Minibinder replacements against a condensation domain-containing protein

An aspartate at the end of a strand stands out in this largely hydrophobic site, hydrogen-bonding to both the backbone and a side chain of the starting binder. The target is a condensation domain-containing protein from Actinomycetes, possibly a single domain of it, and the binder is a 78-residue minibinder. All structures and binding outcomes here are computational estimates, and none has been measured.

Target sequence: DASTYNMPVVLRLDGVLDRGALVAALGDVVGRHESLRTVFPEGADGVPFQEVRPVGVGVVDVVVESATEESLAGLVAGFAGRGFDLTCELPLRAALFELAADSHVLVVVLHHIAGDGWSMAP

Starting binder sequence: MPTLQVTISNPELLHFVLYHLILQPTAESEEEEERYKKEVEEFAEEIRKSLSEEERKRLEELKEEVEKFLEEYRKENQ

The binder's strand pairs with target V10, R12 and D14. Its first helix lays L18, L21 and I22 against nonpolar target side chains, while F69 and Y73 of its third helix cover target V9. Each round is compared with the reference, the best design so far, beginning with this one.

Round 1. Change: T3I+V6I+I8V+T26L. Predicted effect on the binder's hold on the target: tighter. In the first helix, binder T26 meets only target A114, whereas leucine also reaches M7, L110 and G115. On the strand, binder I6 adds target L13, and the smaller V8 gives up target L17 but keeps its backbone bond. Binder I3 loses target R12. Wider nonpolar coverage plausibly explains the gain, though no replacement is isolated. All four are carried forward in the new reference.

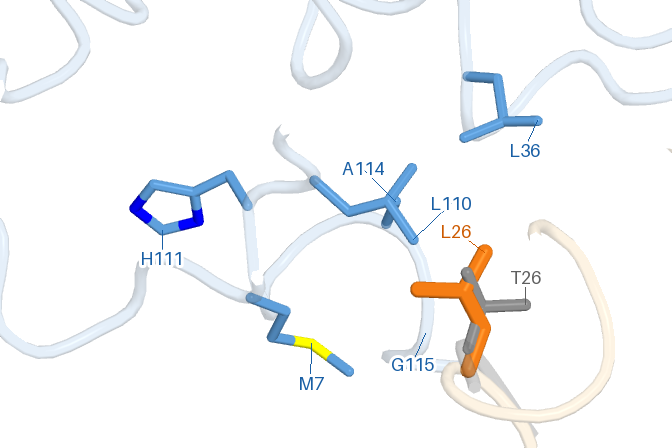
T26L beside target M7, L110, A114 and G115, with the old side chain gray, the new one orange and target residues blue. Each close-up shows one of several predicted models, with close polar atoms joined by dashes; the text counts only contacts that most of the models share.

Round 2. If L4K were made, predicted binding would be severely compromised. Lysine keeps this strand position's backbone bonds to target V10 and R12 and gains contact with target L11, while binder I6 slips off target L13. The cost may come from placing a charge beside a hydrophobic side chain, where water is likely scarce. The reference stands.

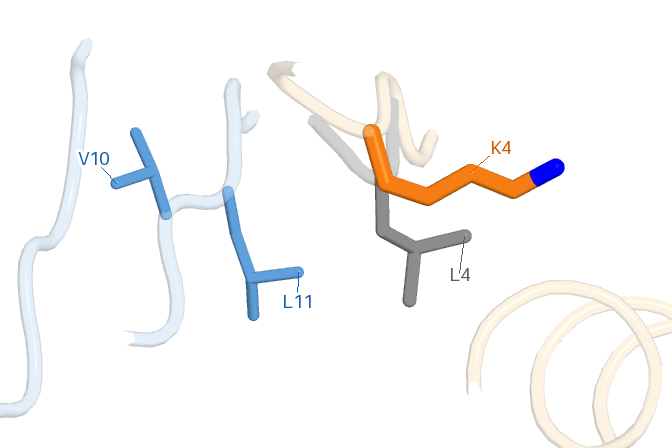
L4K beside target V10 and L11.

Round 3. As a result of Q5W+I22R+L26F+Y73D, predicted affinity decreases sharply. The variant cannot be placed reliably, so its contacts are unknown. In the reference, binder I22 sits among target V29, L92, V108 and L110, and binder Y73 covers target P8 and V9. Charges would seem ill suited to either setting, but the blame cannot be divided, and nothing is kept.

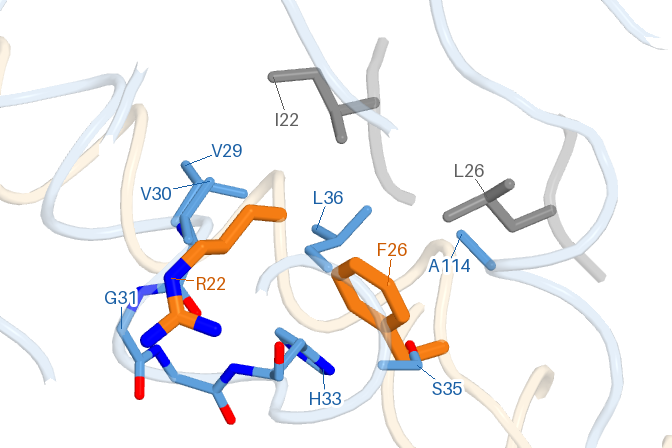
L26F and I22R laid onto the reference pose, near target V29, H33, L36 and A114.

Round 4. If M1K+Q5D+I22T+F69L is made, binding is expected to be much poorer. Binder T22, smaller and more polar than isoleucine, keeps target V29 and L92 but loses V108 and L110. Binder K1 lets go of target P8 and V10, binder D5 brings a like charge close to target D14, and binder L69 only grazes target V9 and L11. Lost packing and repulsion may both contribute. The set is dropped.

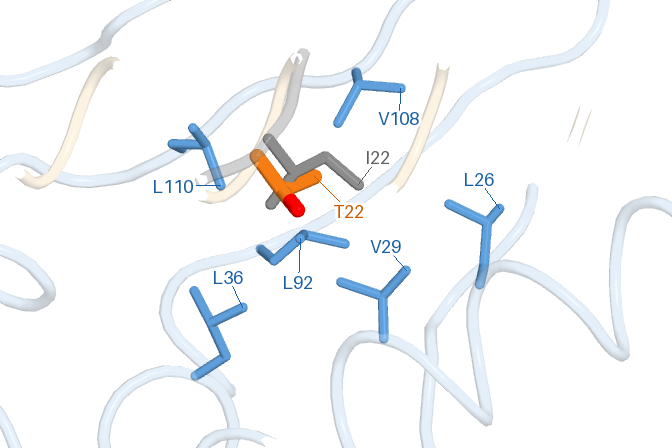
I22T among target V29, L92, V108 and L110.

Round 5. Change: Y19S+L21G+L23G+E39L. Predicted effect on the binder's hold: far looser. No dependable model of the complex emerges. The replacements remove side chains that cover target V29 and R32 (binder Y19), target V9 and L11 (binder L21), and target H33 (binder L23 and E39). The glycines may also destabilize the first helix. The reference is unchanged.

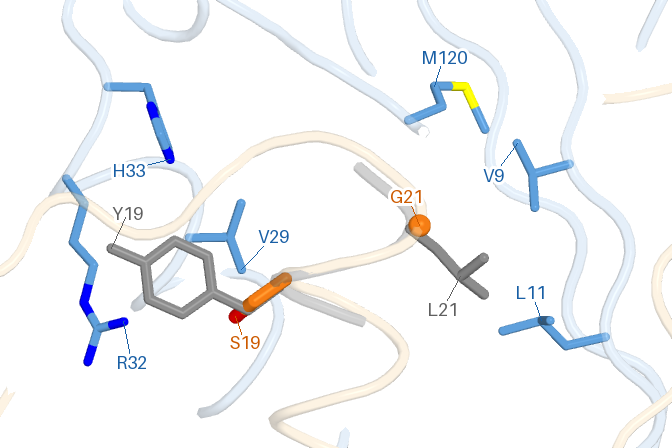
Y19S and L21G with target V9, L11, V29 and R32.

Round 6. If P11L were made, modelled binding would be compromised. Proline and leucine both rest against target A21 from the early part of the first helix. Binder L26 also loses target M7, but the contacts offer no clear explanation. Proline's rigidity may help start the helix, and it stays.

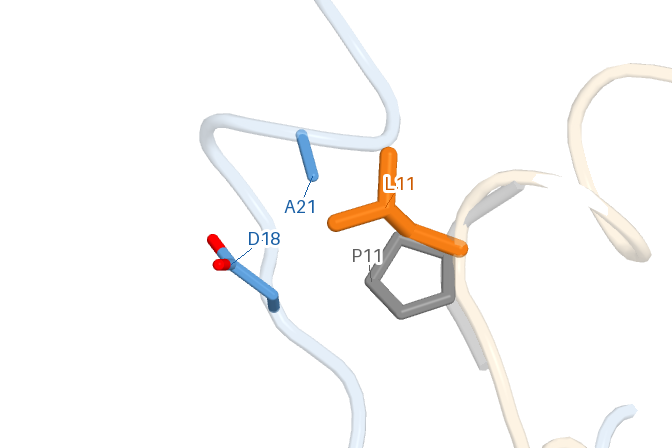
P11L near target D18 and A21.

Round 7. With Q5K, predicted affinity holds about level. This strand side chain still lies along target R12 but gives up glutamine's hydrogen bond to target D14, and no salt bridge takes its place. That bond therefore appears dispensable. With no gain, Q5 remains.

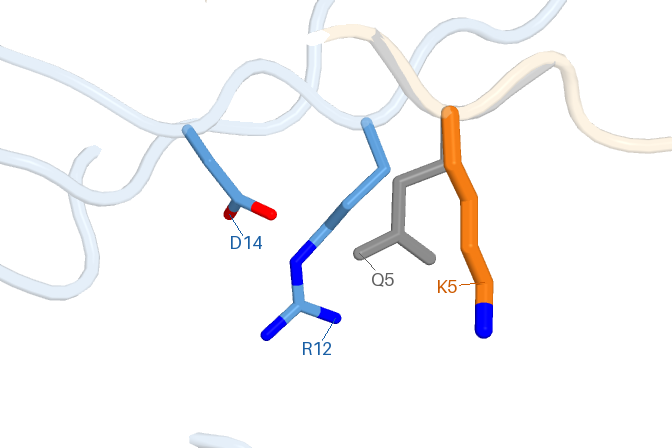
Q5K beside target R12 and D14.

Round 8. If Q5W is made, binding is expected to be comparable. Tryptophan lies across target R12 and D14 and, like glutamine, hydrogen-bonds to the aspartate. The position seems to have room for bulk, which suggests that the predicted loss in round 3 stems from the other replacements. Binder L26 loses target M7 here without evident cost. The reference keeps glutamine.

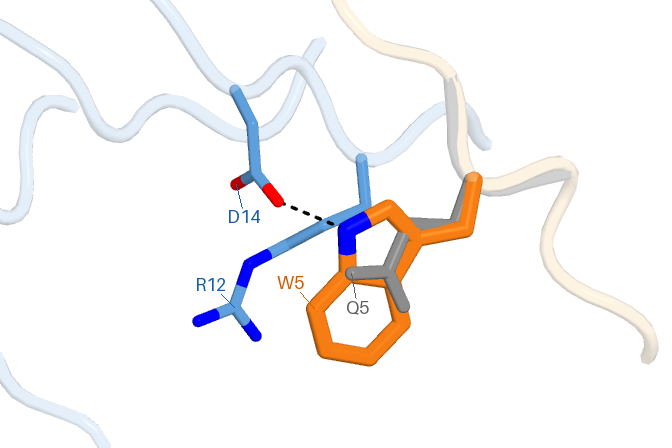
Q5W beside target R12 and D14.

Round 9. Change: M1F+I6N+V8I+Y19N. Computed effect on the binder's hold: much looser. The strand pairing largely comes apart: binder N6 and I8 have no lasting contact, and binder L4 loses its backbone bond to target V10. Binder N19 only skims target V29 and H33, and binder F1 loses target P8. Since I8 pairs normally in the starting design, polar N6 is a likelier cause, though it is not tested alone. None is adopted.

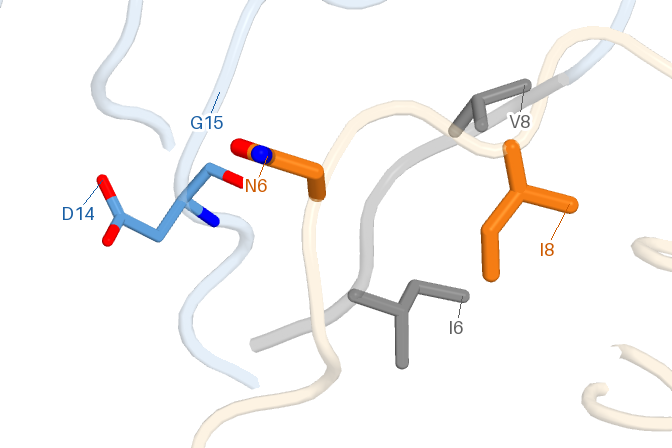
V8I and I6N near target D14 and G15, with the reference binder laid onto the variant's pose.

Round 10. If I6L+I22L+P25S+F69M were made, predicted binding would be badly compromised. Binder L6 keeps the strand contacts, binder L22 trades target L92 for V9, and binder S25, like proline, makes only glancing contact. The clearest loss is at the third helix, where M69 and Y73 both leave target V9 and the tyrosine's hydrogen bond to the target P8 backbone disappears. This may account for part of the drop. The reference stands.

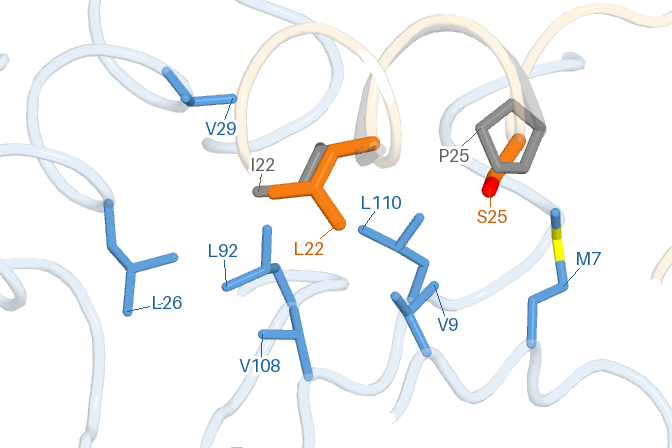
I22L and P25S with target M7, V9, V29, L92 and L110.

Round 11. After E28N, computed affinity roughly holds. In the reference, this loop glutamate hydrogen-bonds to target H112 but sits near the like charge of target D116. Asparagine removes the charge and bonds to the backbone of target G115 instead. The changes may cancel, or each may matter little. E28 is retained.

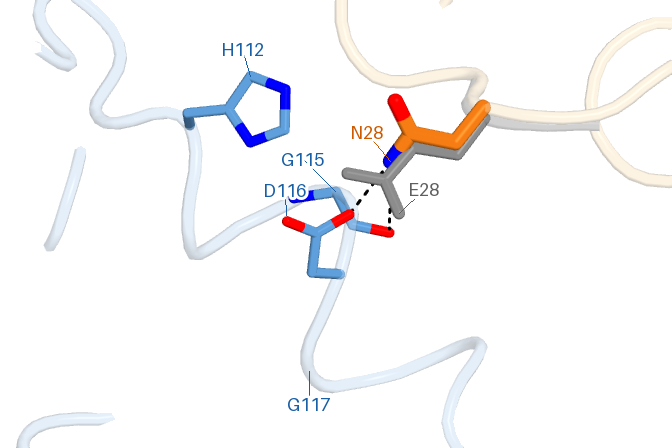
E28N near target H112, G115 and D116.

Round 12. If E28S is made, binding is predicted to be similar. The short serine loses the bond to target H112 and merely brushes target D116, G117 and W118. Together with round 11, this suggests that the glutamate's contacts bring little net benefit. Serine is not carried forward.

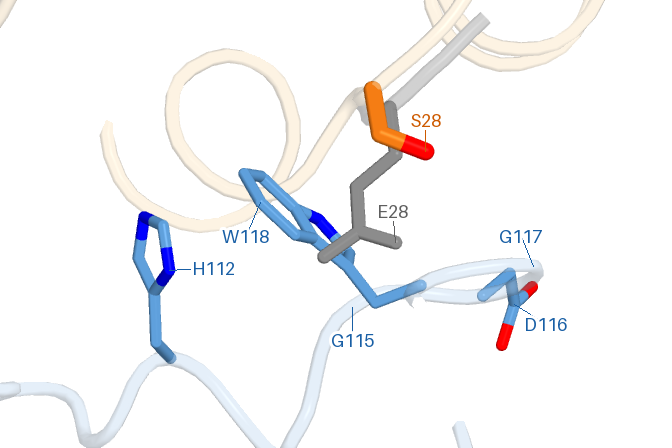
E28S near target H112, D116, G117 and W118.

Round 13. Change: M1L+I6L+I22L+F69Y. Modelled effect on the binder's hold: looser. Binder L22 keeps target V29 and V108 but loses L92 and L110, and binder L1 loses target V10. Binder L6 preserves its contacts, while Y69 stays on target V9 and adds a hydrogen bond to the target V10 backbone. Leucine branches farther from the backbone than isoleucine and may fit position 22 less well, although the effects are not separated. The set is discarded.

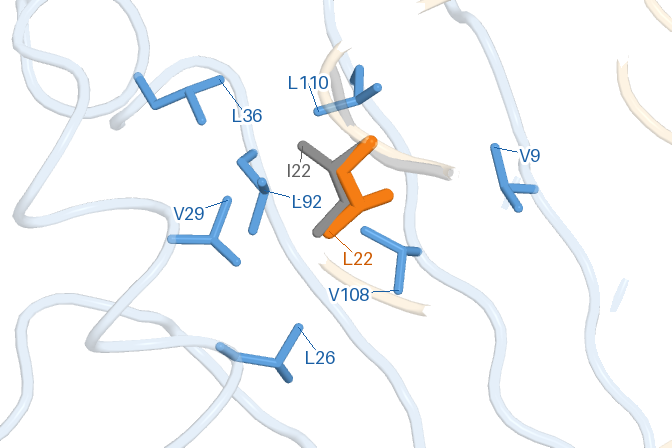
I22L among target V29, L92, V108 and L110.

Round 14. If P2L+L26I+E30K+E67K were made, predicted binding would be essentially untouched. Binder I26 keeps target L110 and A114 and exchanges M7 and G115 for L36, so either aliphatic shape seems workable here. Binder I22 loses target L110 without an evident penalty. Binder position 2 remains marginal, and the charge reversals in the second and third helices make no persistent target contact. The reference stays.

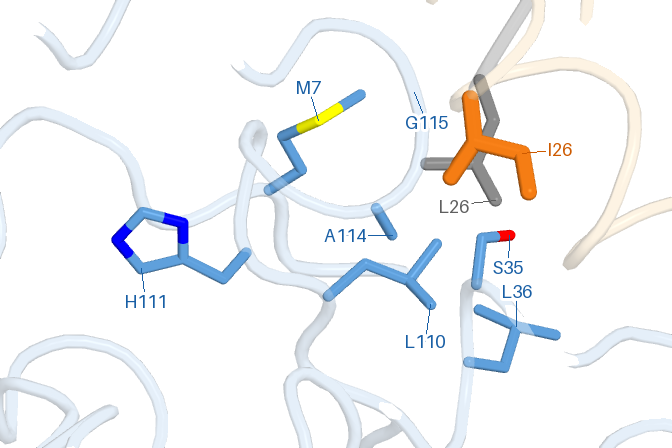
L26I with target M7, L36, L110 and A114.

Round 15. As a result of L4Y+V8R+E28R+F69M, predicted affinity decreases steeply. Binder R28 turns a like-charge encounter with target D116 into a salt bridge, and binder Y4 keeps its backbone bonds. However, binder R8 loses target L13, M69 leaves the interface, and binder Y73 separates from target P8. The salt bridge apparently cannot offset the accompanying changes, and nothing is kept.

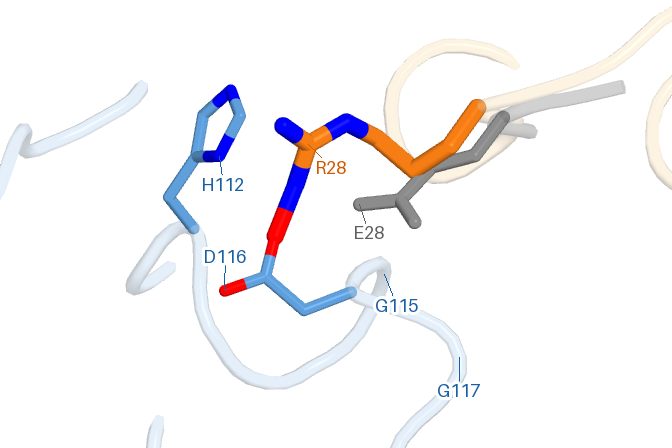
E28R near target H112, G115 and D116.

Round 16. If P25V is made, binding is expected to be better. Proline, late in the binder's first helix, only grazes target M7, whereas valine settles against target M7, V9 and L110. Binder L4 and L18 also gain target L11, and L18 reaches target L106, although binder L26 leaves target M7 and binder Y73 has less contact with target P8. Valine probably fills the nonpolar patch more fully, and restoring a backbone NH may help the helix. This variant becomes the reference.

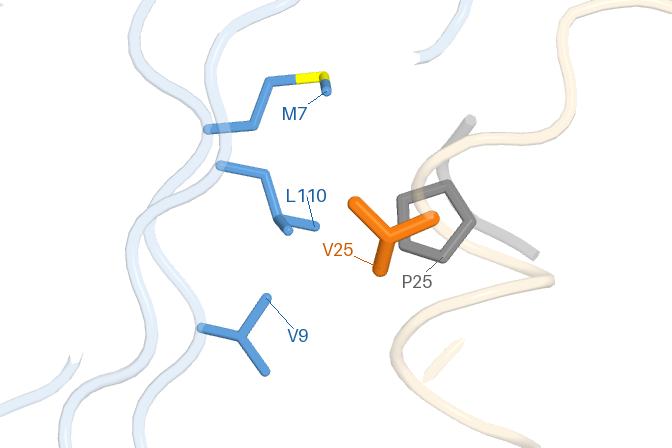
P25V beside target M7, V9 and L110.

Round 17. Change: L4I+L14Y+L21V+E39S. Predicted effect on the binder's hold: far looser. Binder Y14 leaves target L13 for L17, A21 and L22 and bonds to the target D18 backbone. Binder V21 is no longer in reach of target L11, binder L18 loses target L11 and L106, and binder S39 loses the bond to target H33. Binder I4 keeps its contacts. Thinner coverage of the target strand may outweigh the tyrosine's new contacts. The set is dropped.

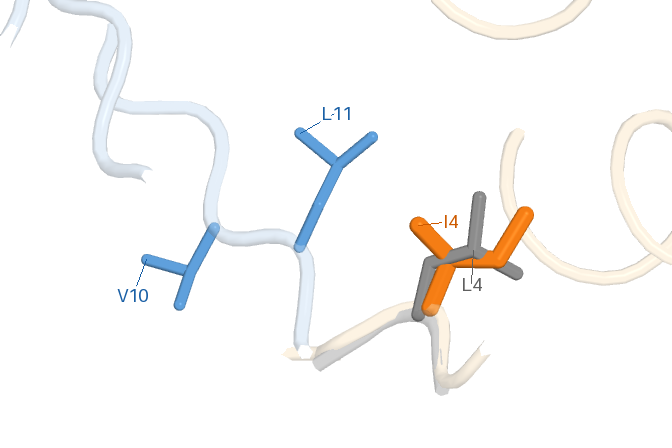
L4I beside target V10 and L11.

Round 18. If P2D+I6L+E39H+F69L were made, computed binding would be compromised. Binder D2 and L6 contact the target much as their predecessors do. Binder H39 leans on target H33 without glutamate's hydrogen bond, and binder Y19 forms one instead. Meanwhile binder L69 loses target V9 and binder L18 loses target L11, and these nonpolar losses are a plausible cause. The reference stands.

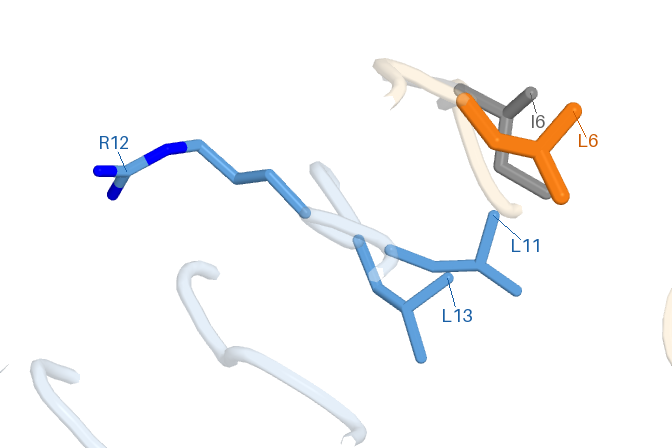
I6L beside target L11, R12 and L13.

The best design overall is the reference from round 16, carrying T3I+V6I+I8V+P25V+T26L. Its interface is modelled with confidence, and it is predicted to bind far better than the start.

Final binder sequence: MPILQITVSNPELLHFVLYHLILQVLAESEEEEERYKKEVEEFAEEIRKSLSEEERKRLEELKEEVEKFLEEYRKENQ

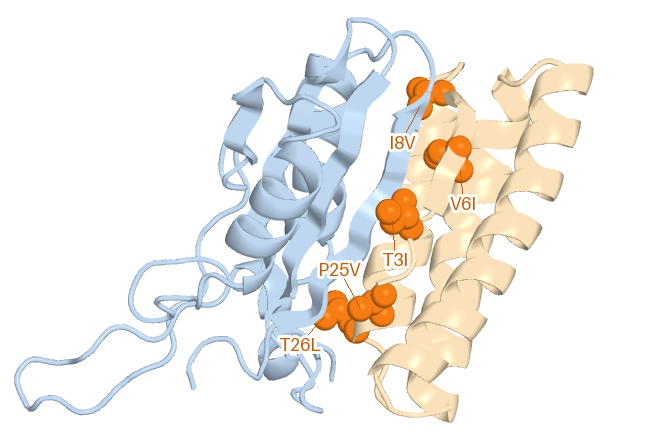
The whole final complex, with the target pale blue, the binder pale orange and side chains that differ from the start as orange spheres.

The predictions favor a binder strand that pairs with target V10, R12 and D14 and carries nonpolar side chains at positions 4, 6 and 8 to cover target L11 and L13. Alongside it, they favor an aliphatic helix face made of binder L14, L18, L21, I22, V25 and leucine or isoleucine at 26. Valine at 25 is the only gain traced to a single replacement. Binder F69 and Y73 complete the interface with aromatic rings over target V9. Every variant that replaces binder I6, I22 or F69 is predicted to bind worse, though always with other replacements present.

Binder position 5 tolerates lysine or tryptophan, and position 28 tolerates small polar residues, with no predicted gain at either. The predictions argue directly against lysine at binder position 4 and leucine in place of P11. Less directly, they argue against charged, polar or undersized residues on the hydrophobic face, glycines in the first helix, and giving up nonpolar packing for a new hydrogen bond or salt bridge.